User: How can a nanobody grip a site where greasy helix surfaces lie beside polar histidines and exposed backbone? The target is a bacterial BolA family transcriptional regulator.

Target sequence: MSLIDEYKNRIQSSLSPTFLEVVDGSASHRGHAGAQNAGPISHLGIRIKAEALQGLLPVAQHQKIYALFADELASGAIHALQIEVLSG

Starting nanobody: QVQLQESGGGLVQAGGSLRLSCAASGIDVSDYLVAWYRQTPGKQRERIAIIMLGDIPFYVDSVKGRFTISRDDAKNTMYLQMNSLIPEDTAVYYCNLLSDDFSNPPEFWGRGTQVTVSS

The predicted pose of the binder on its target:
């Protein structure tokens, strides 16, 4: 099971999305100074649609997703995390 | 031109506190994620705290509960309050601004400030 699949499963288990796309953006950002200590996926992209996120303000939507990756964000294993929450 | 300037480092006894500041010029801190890193000799620089969009902070376990990251957008400055310091916290501390945009946005670093914790 790949790390991308593990991250997908983490999101699926927590938010039960009706749409989920998880992208490894690491290749396009290789060489950033802060990413030296990052894990195999230094730049993670998430596009998501979930009932659990409907009706929340954008900051609250982001907070729910960030919390799933709290350890990786804190340590920089995930250097940067980009989120797009789809409407509907 | 963008510059990040750290201050507040120094020598402190174990159990003590320090507050690091990082003042930005030539850039608006409010447009960026803010983070603190530290580096000990012979090791790579490591992130220890970050504020995500929406002012949501995250900390590594070794500093959680003792350190507090914050920012003051009106003063264009970010901070690291370090309490209950231990000798293992001895390191050069760097402030960092980064974007959550994948379009290869610039990252900015301070020059670092030394923190030394004596037992």

Reply: It has to cover the nonpolar patches while giving polar groups partners to replace the water it displaces. All structures and binding outcomes here come from a prediction model, not from measurement. Numbering is sequential along each chain, with no antibody scheme.

User: What does I to F at position 50, in CDR2, do?

Reply: Computed binding goes down sharply. The binder's I50 only grazes target L73 and A74, and with phenylalanine the complex has no reliable placement. The ring may be too bulky for that space.

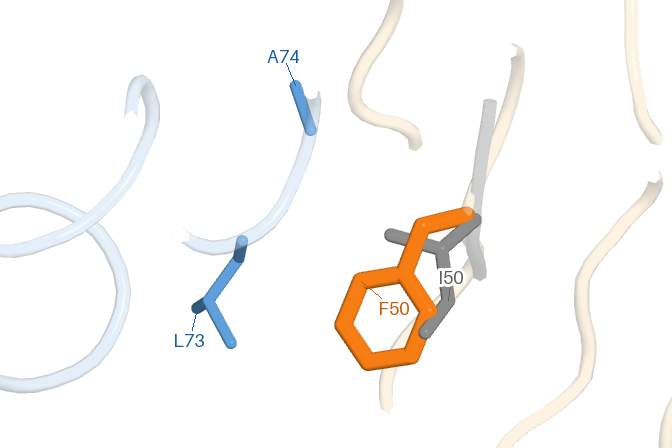
I to F at position 50 near target L73 and A74, with the old side chain gray, the new one orange and target residues blue. The close-ups each come from a single predicted structure, whose polar contacts are dashed; only those that persist from model to model count as bonds in the text.

User: And I to P at position 50?

Reply: This variant is predicted to bind far worse. The light touch on target L73 and A74 gives way to an uncertain pose. Proline lacks a backbone NH and may distort the binder's strand.

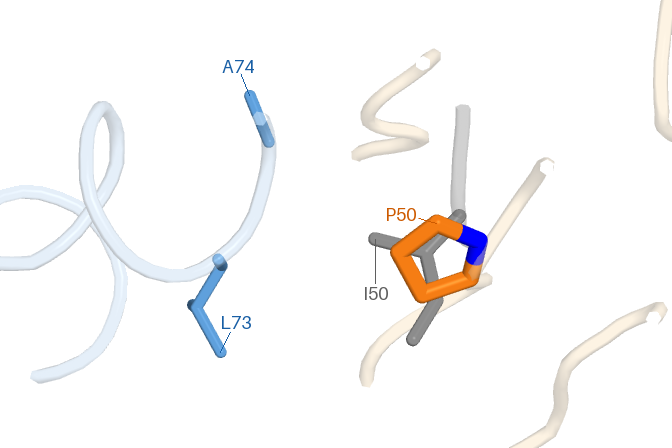
I to P at position 50, beside target L73 and A74.

User: What about I to T there?

Reply: It is a much poorer predicted binder, again without a dependable pose. Threonine is branched like isoleucine but smaller and polar, which probably suits the nonpolar target L73 and A74 badly.

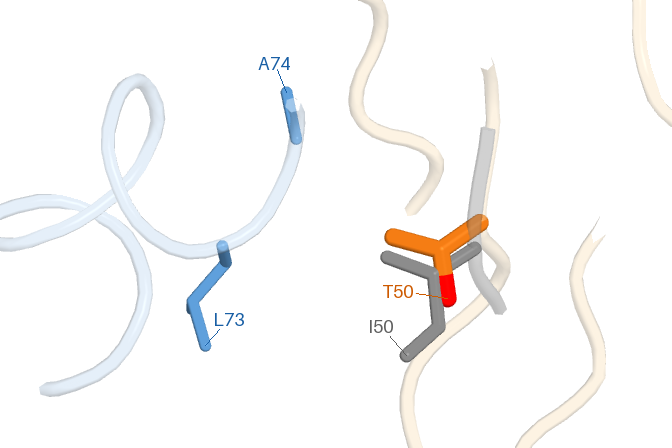
I to T at position 50, beside target L73 and A74.

User: How does E to Y at position 107, in CDR3, fare?

Reply: The edit is predicted to be very harmful. The binder's E107 hydrogen bonds to target H32 and H79, whereas the tyrosine variant finds no settled position. A compact carboxylate plausibly serves those histidines better than a large ring.

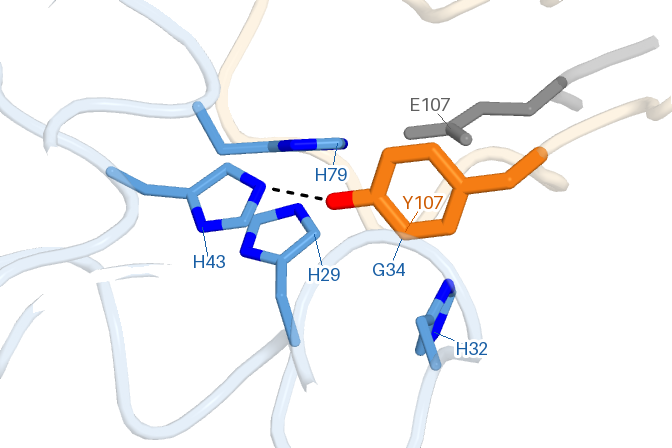
E to Y at position 107, with target H29, H32, G34, H43 and H79.

User: What happens with I to V at position 50?

Reply: Computed binding goes down, though less steeply. Valine still brushes target L73 and A74, while the binder's P105 gains contact with target H32 and its E107 bonds to the target's A33 backbone. Those gains don't explain the decline, but the variants here together suggest that both isoleucine's size and its greasiness matter.

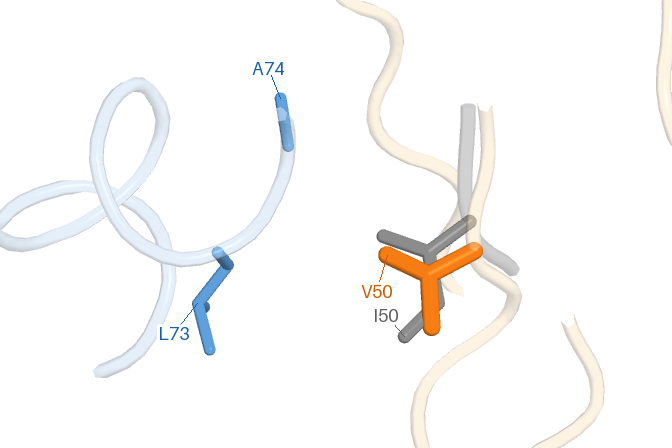
I to V at position 50, beside target L73 and A74.

User: And F to S at position 102, in CDR3?

Reply: Expect a weaker binder. The binder's F102 nestles against target H29, H43, L44, A80 and Q82. Serine still hydrogen bonds to H29 and Q82 but loses that packing, so the ring's broad surface seems to be what counts.

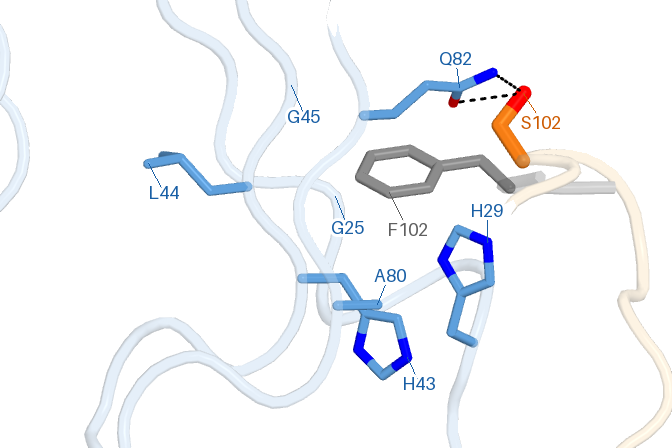
F to S at position 102, among target H29, H43, L44, A80 and Q82.

User: What does I to D at position 56, in CDR2, do?

Reply: It is predicted to bind worse. Isoleucine lies against target Q63 and Y66, and aspartate keeps only Q63. A new backbone hydrogen bond from the binder's G54 to Q63 apparently cannot replace nonpolar contact with the tyrosine.

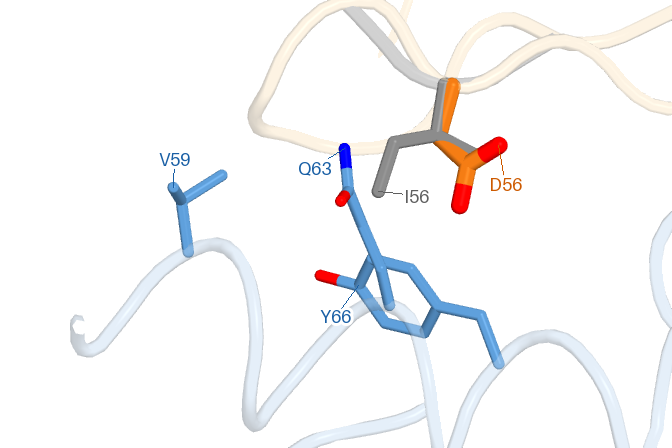
I to D at position 56, with target V59, Q63 and Y66.

User: How about E to L at position 107?

Reply: Computed binding falls a long way, and no trustworthy pose emerges. Leucine's side chain cannot hydrogen bond to target H32 or H79. Taken with the tyrosine result, this suggests that the site favors the carboxylate.

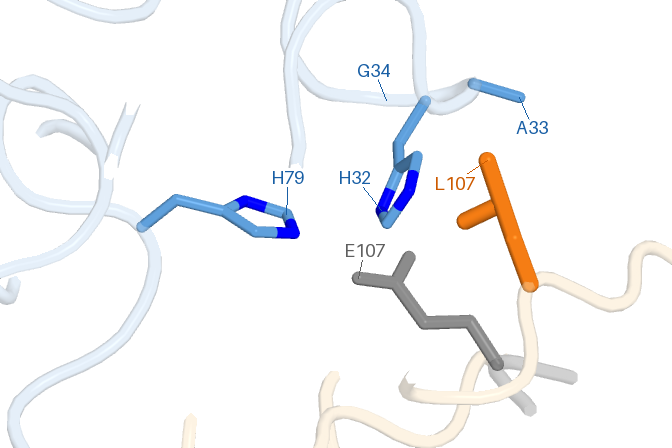
E to L at position 107, with target H32, A33, G34 and H79.

User: And S to Y at position 99, in CDR3?

Reply: This is expected to be a far weaker binder. Serine only skims target A80, and with tyrosine the docking becomes uncertain. That faint contact explains little, although the ring might disturb the loop's shape.

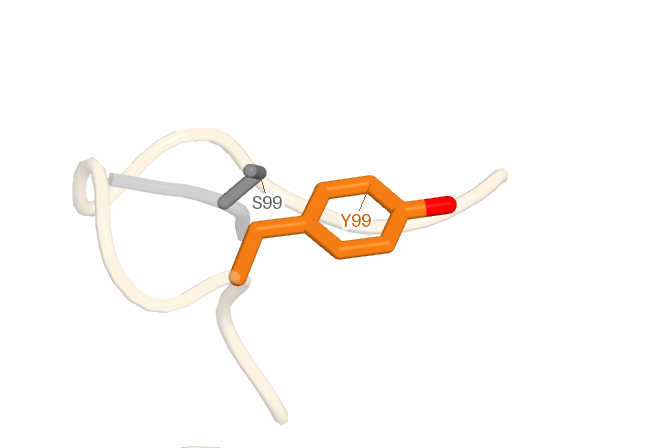
S to Y at position 99, with no target residue close enough to be drawn.

User: What about D to Y at position 101?

Reply: It is predicted to be strongly harmful. The binder's D101 lies just within reach of target H29 and Q82, and the variant has no reliable arrangement. Perhaps aspartate helps shape the CDR3 turn that presents F102.

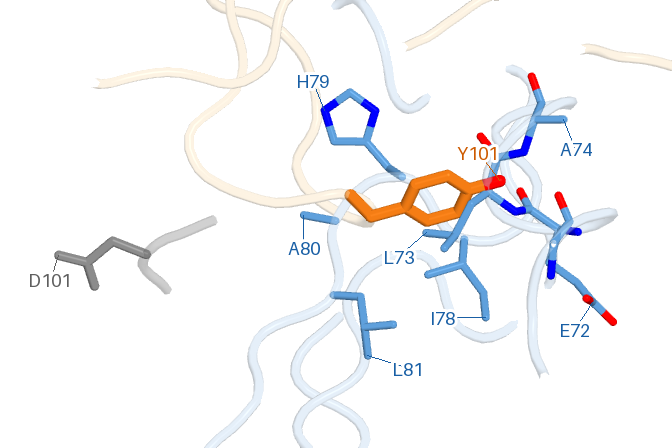
D to Y at position 101, laid onto the earlier design's pose, with target residues including L73, H79, A80 and L81.

User: How does L to R at position 53, in CDR2, fare?

Reply: Computed binding goes up. Leucine grazes target V59 and Y66, arginine grazes only Y66, and elsewhere the binder's N104 gains a hydrogen bond to target H32. The local contacts don't explain the gain, though a charged side chain may suit this edge of the interface. This becomes the best design so far, and R53 carries forward.

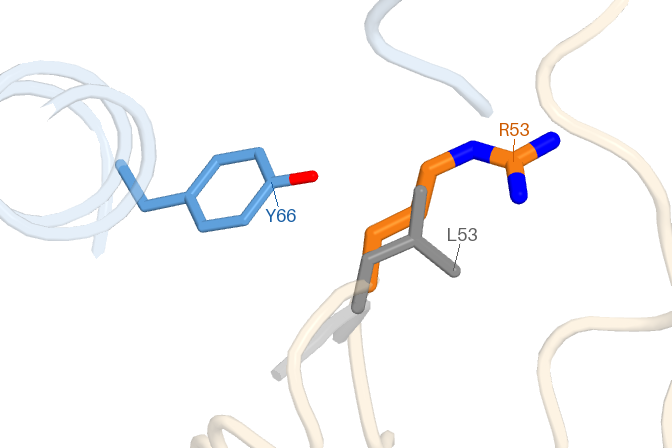
L to R at position 53, beside target Y66.

User: On that design, what does F to W at position 58, in CDR2, do?

Reply: The variant is a far poorer predicted binder. Phenylalanine rests on target Y66, A70, L73 and A74, while tryptophan leaves the pose unresolved. Its larger ring system probably crowds this helical surface.

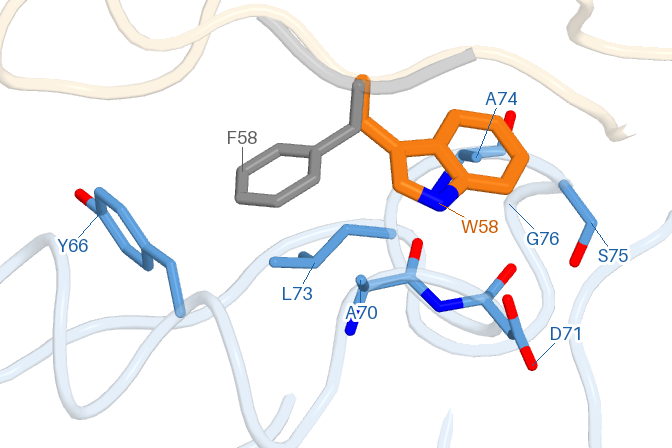
F to W at position 58, laid onto the earlier design's pose, with target residues including Y66, A70, L73 and A74.

User: And M to Y at position 52, also in CDR2?

Reply: It is predicted to bind much worse. Tyrosine keeps methionine's contacts with target Y66 and L73, adds L81 and hydrogen bonds to its backbone. The binder's N104 also bonds to the target's S28 backbone. These additions don't account for the loss, but flexible methionine may fit with less strain.

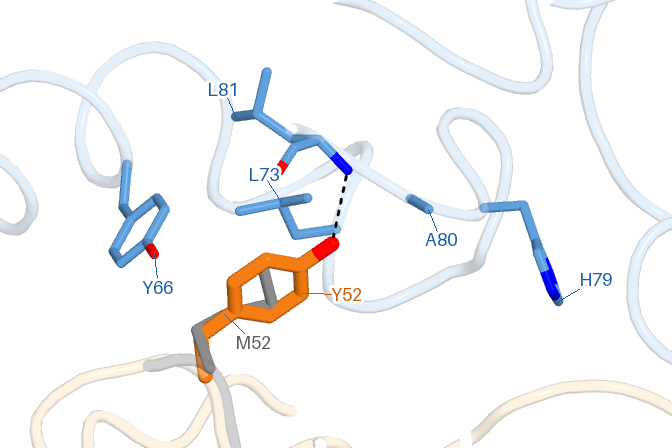
M to Y at position 52, with target Y66, L73, H79, A80 and L81.

User: What about D to N at position 100, in CDR3?

Reply: Computed binding drops steeply. Aspartate lightly touches target Y66, A80, L81 and Q82. Asparagine hydrogen bonds to the L81 backbone, but the binder's N104 loses its bond to target H32. The shapes are so similar that the lost charge or altered hydrogen bonding is the likely cause.

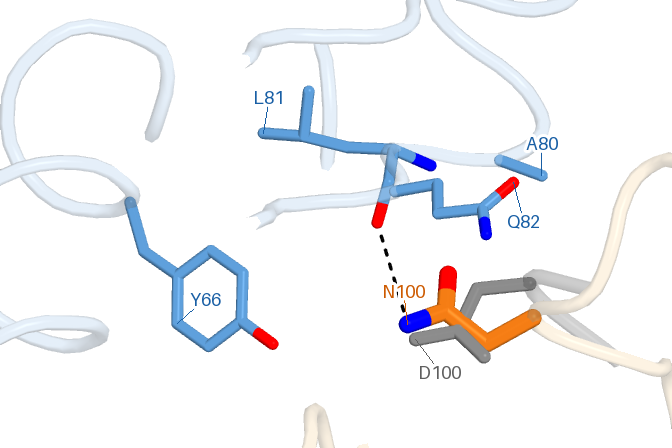
D to N at position 100, with target Y66, A80, L81 and Q82.

User: How does F to L at position 58 fare?

Reply: The edit is predicted to be helpful. Leucine keeps target A70, L73 and A74 but releases Y66, and the binder's R53 now leans on target H62. Meanwhile the binder's R47 loses its contact with A74 and a hydrogen bond to H79, and N104 loses its bond to H32. Given the tryptophan result, a smaller nonpolar group may seat better against the helix. The best design so far now carries R53 and L58.

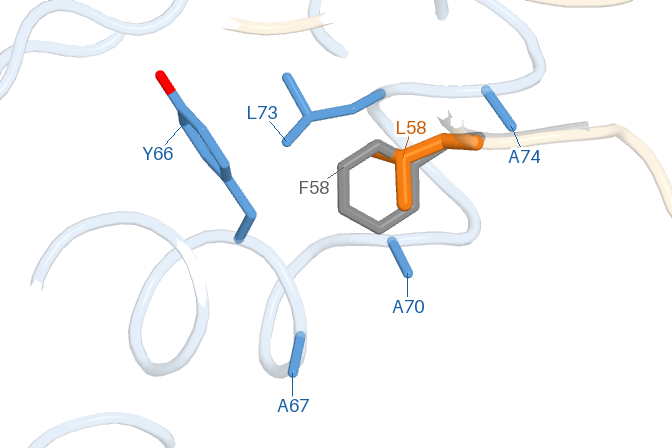
F to L at position 58, with target Y66, A67, A70, L73 and A74.

User: And P to E at position 106, in CDR3?

Reply: It is predicted to be harmless, leaving computed binding about level. Neither residue touches the target steadily. The binder's R47 regains those contacts with target A74 and H79, its R53 backbone bonds to target Y66, and its D61 no longer sits near the like-charged target D71. These shifts bring no clear benefit, so proline stays.

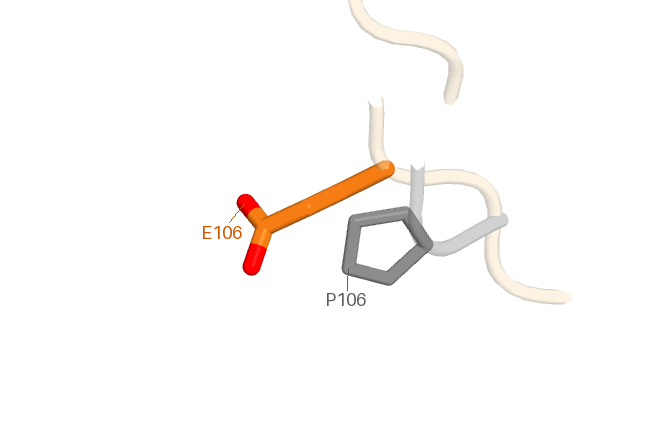
P to E at position 106, with no target residue close enough to be drawn.

User: Which design is best overall?

Reply: The one with L to R at position 53 and F to L at position 58, which is predicted to bind far better than the start.

Final sequence: QVQLQESGGGLVQAGGSLRLSCAASGIDVSDYLVAWYRQTPGKQRERIAIIMRGDIPLYVDSVKGRFTISRDDAKNTMYLQMNSLIPEDTAVYYCNLLSDDFSNPPEFWGRGTQVTVSS

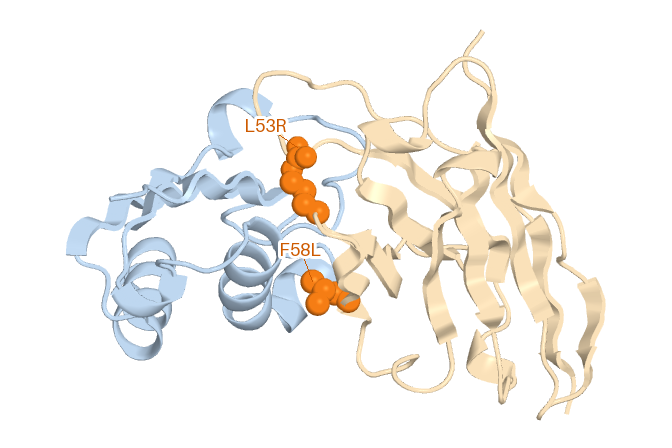
The whole final complex, with the target pale blue, the binder pale orange and the changed side chains at positions 53 and 58 as orange spheres.

User: What does this target want from a binder?

Reply: The predictions favor nonpolar side chains of moderate size against the target's helical face: methionine at binder position 52, isoleucine at 56 and leucine at 58, covering target Y66, A70, L73 and A74. They also favor isoleucine at 50 and arginine at 53, beside target H62. In CDR3, they favor phenylalanine at 102 against target H29, H43 and A80, glutamate at 107 for target H79, and keeping S99, D100 and D101 despite their light contacts.

The binder's framework R45 and R47 add hydrogen bonds to target N37 and to the backbone around H79, although no variant tests them. The predictions argue against larger rings at binder positions 50, 52, 58, 99, 101 and 107, small polar replacements at 50, 56 and 102, and removing the acids at 100, 101 and 107.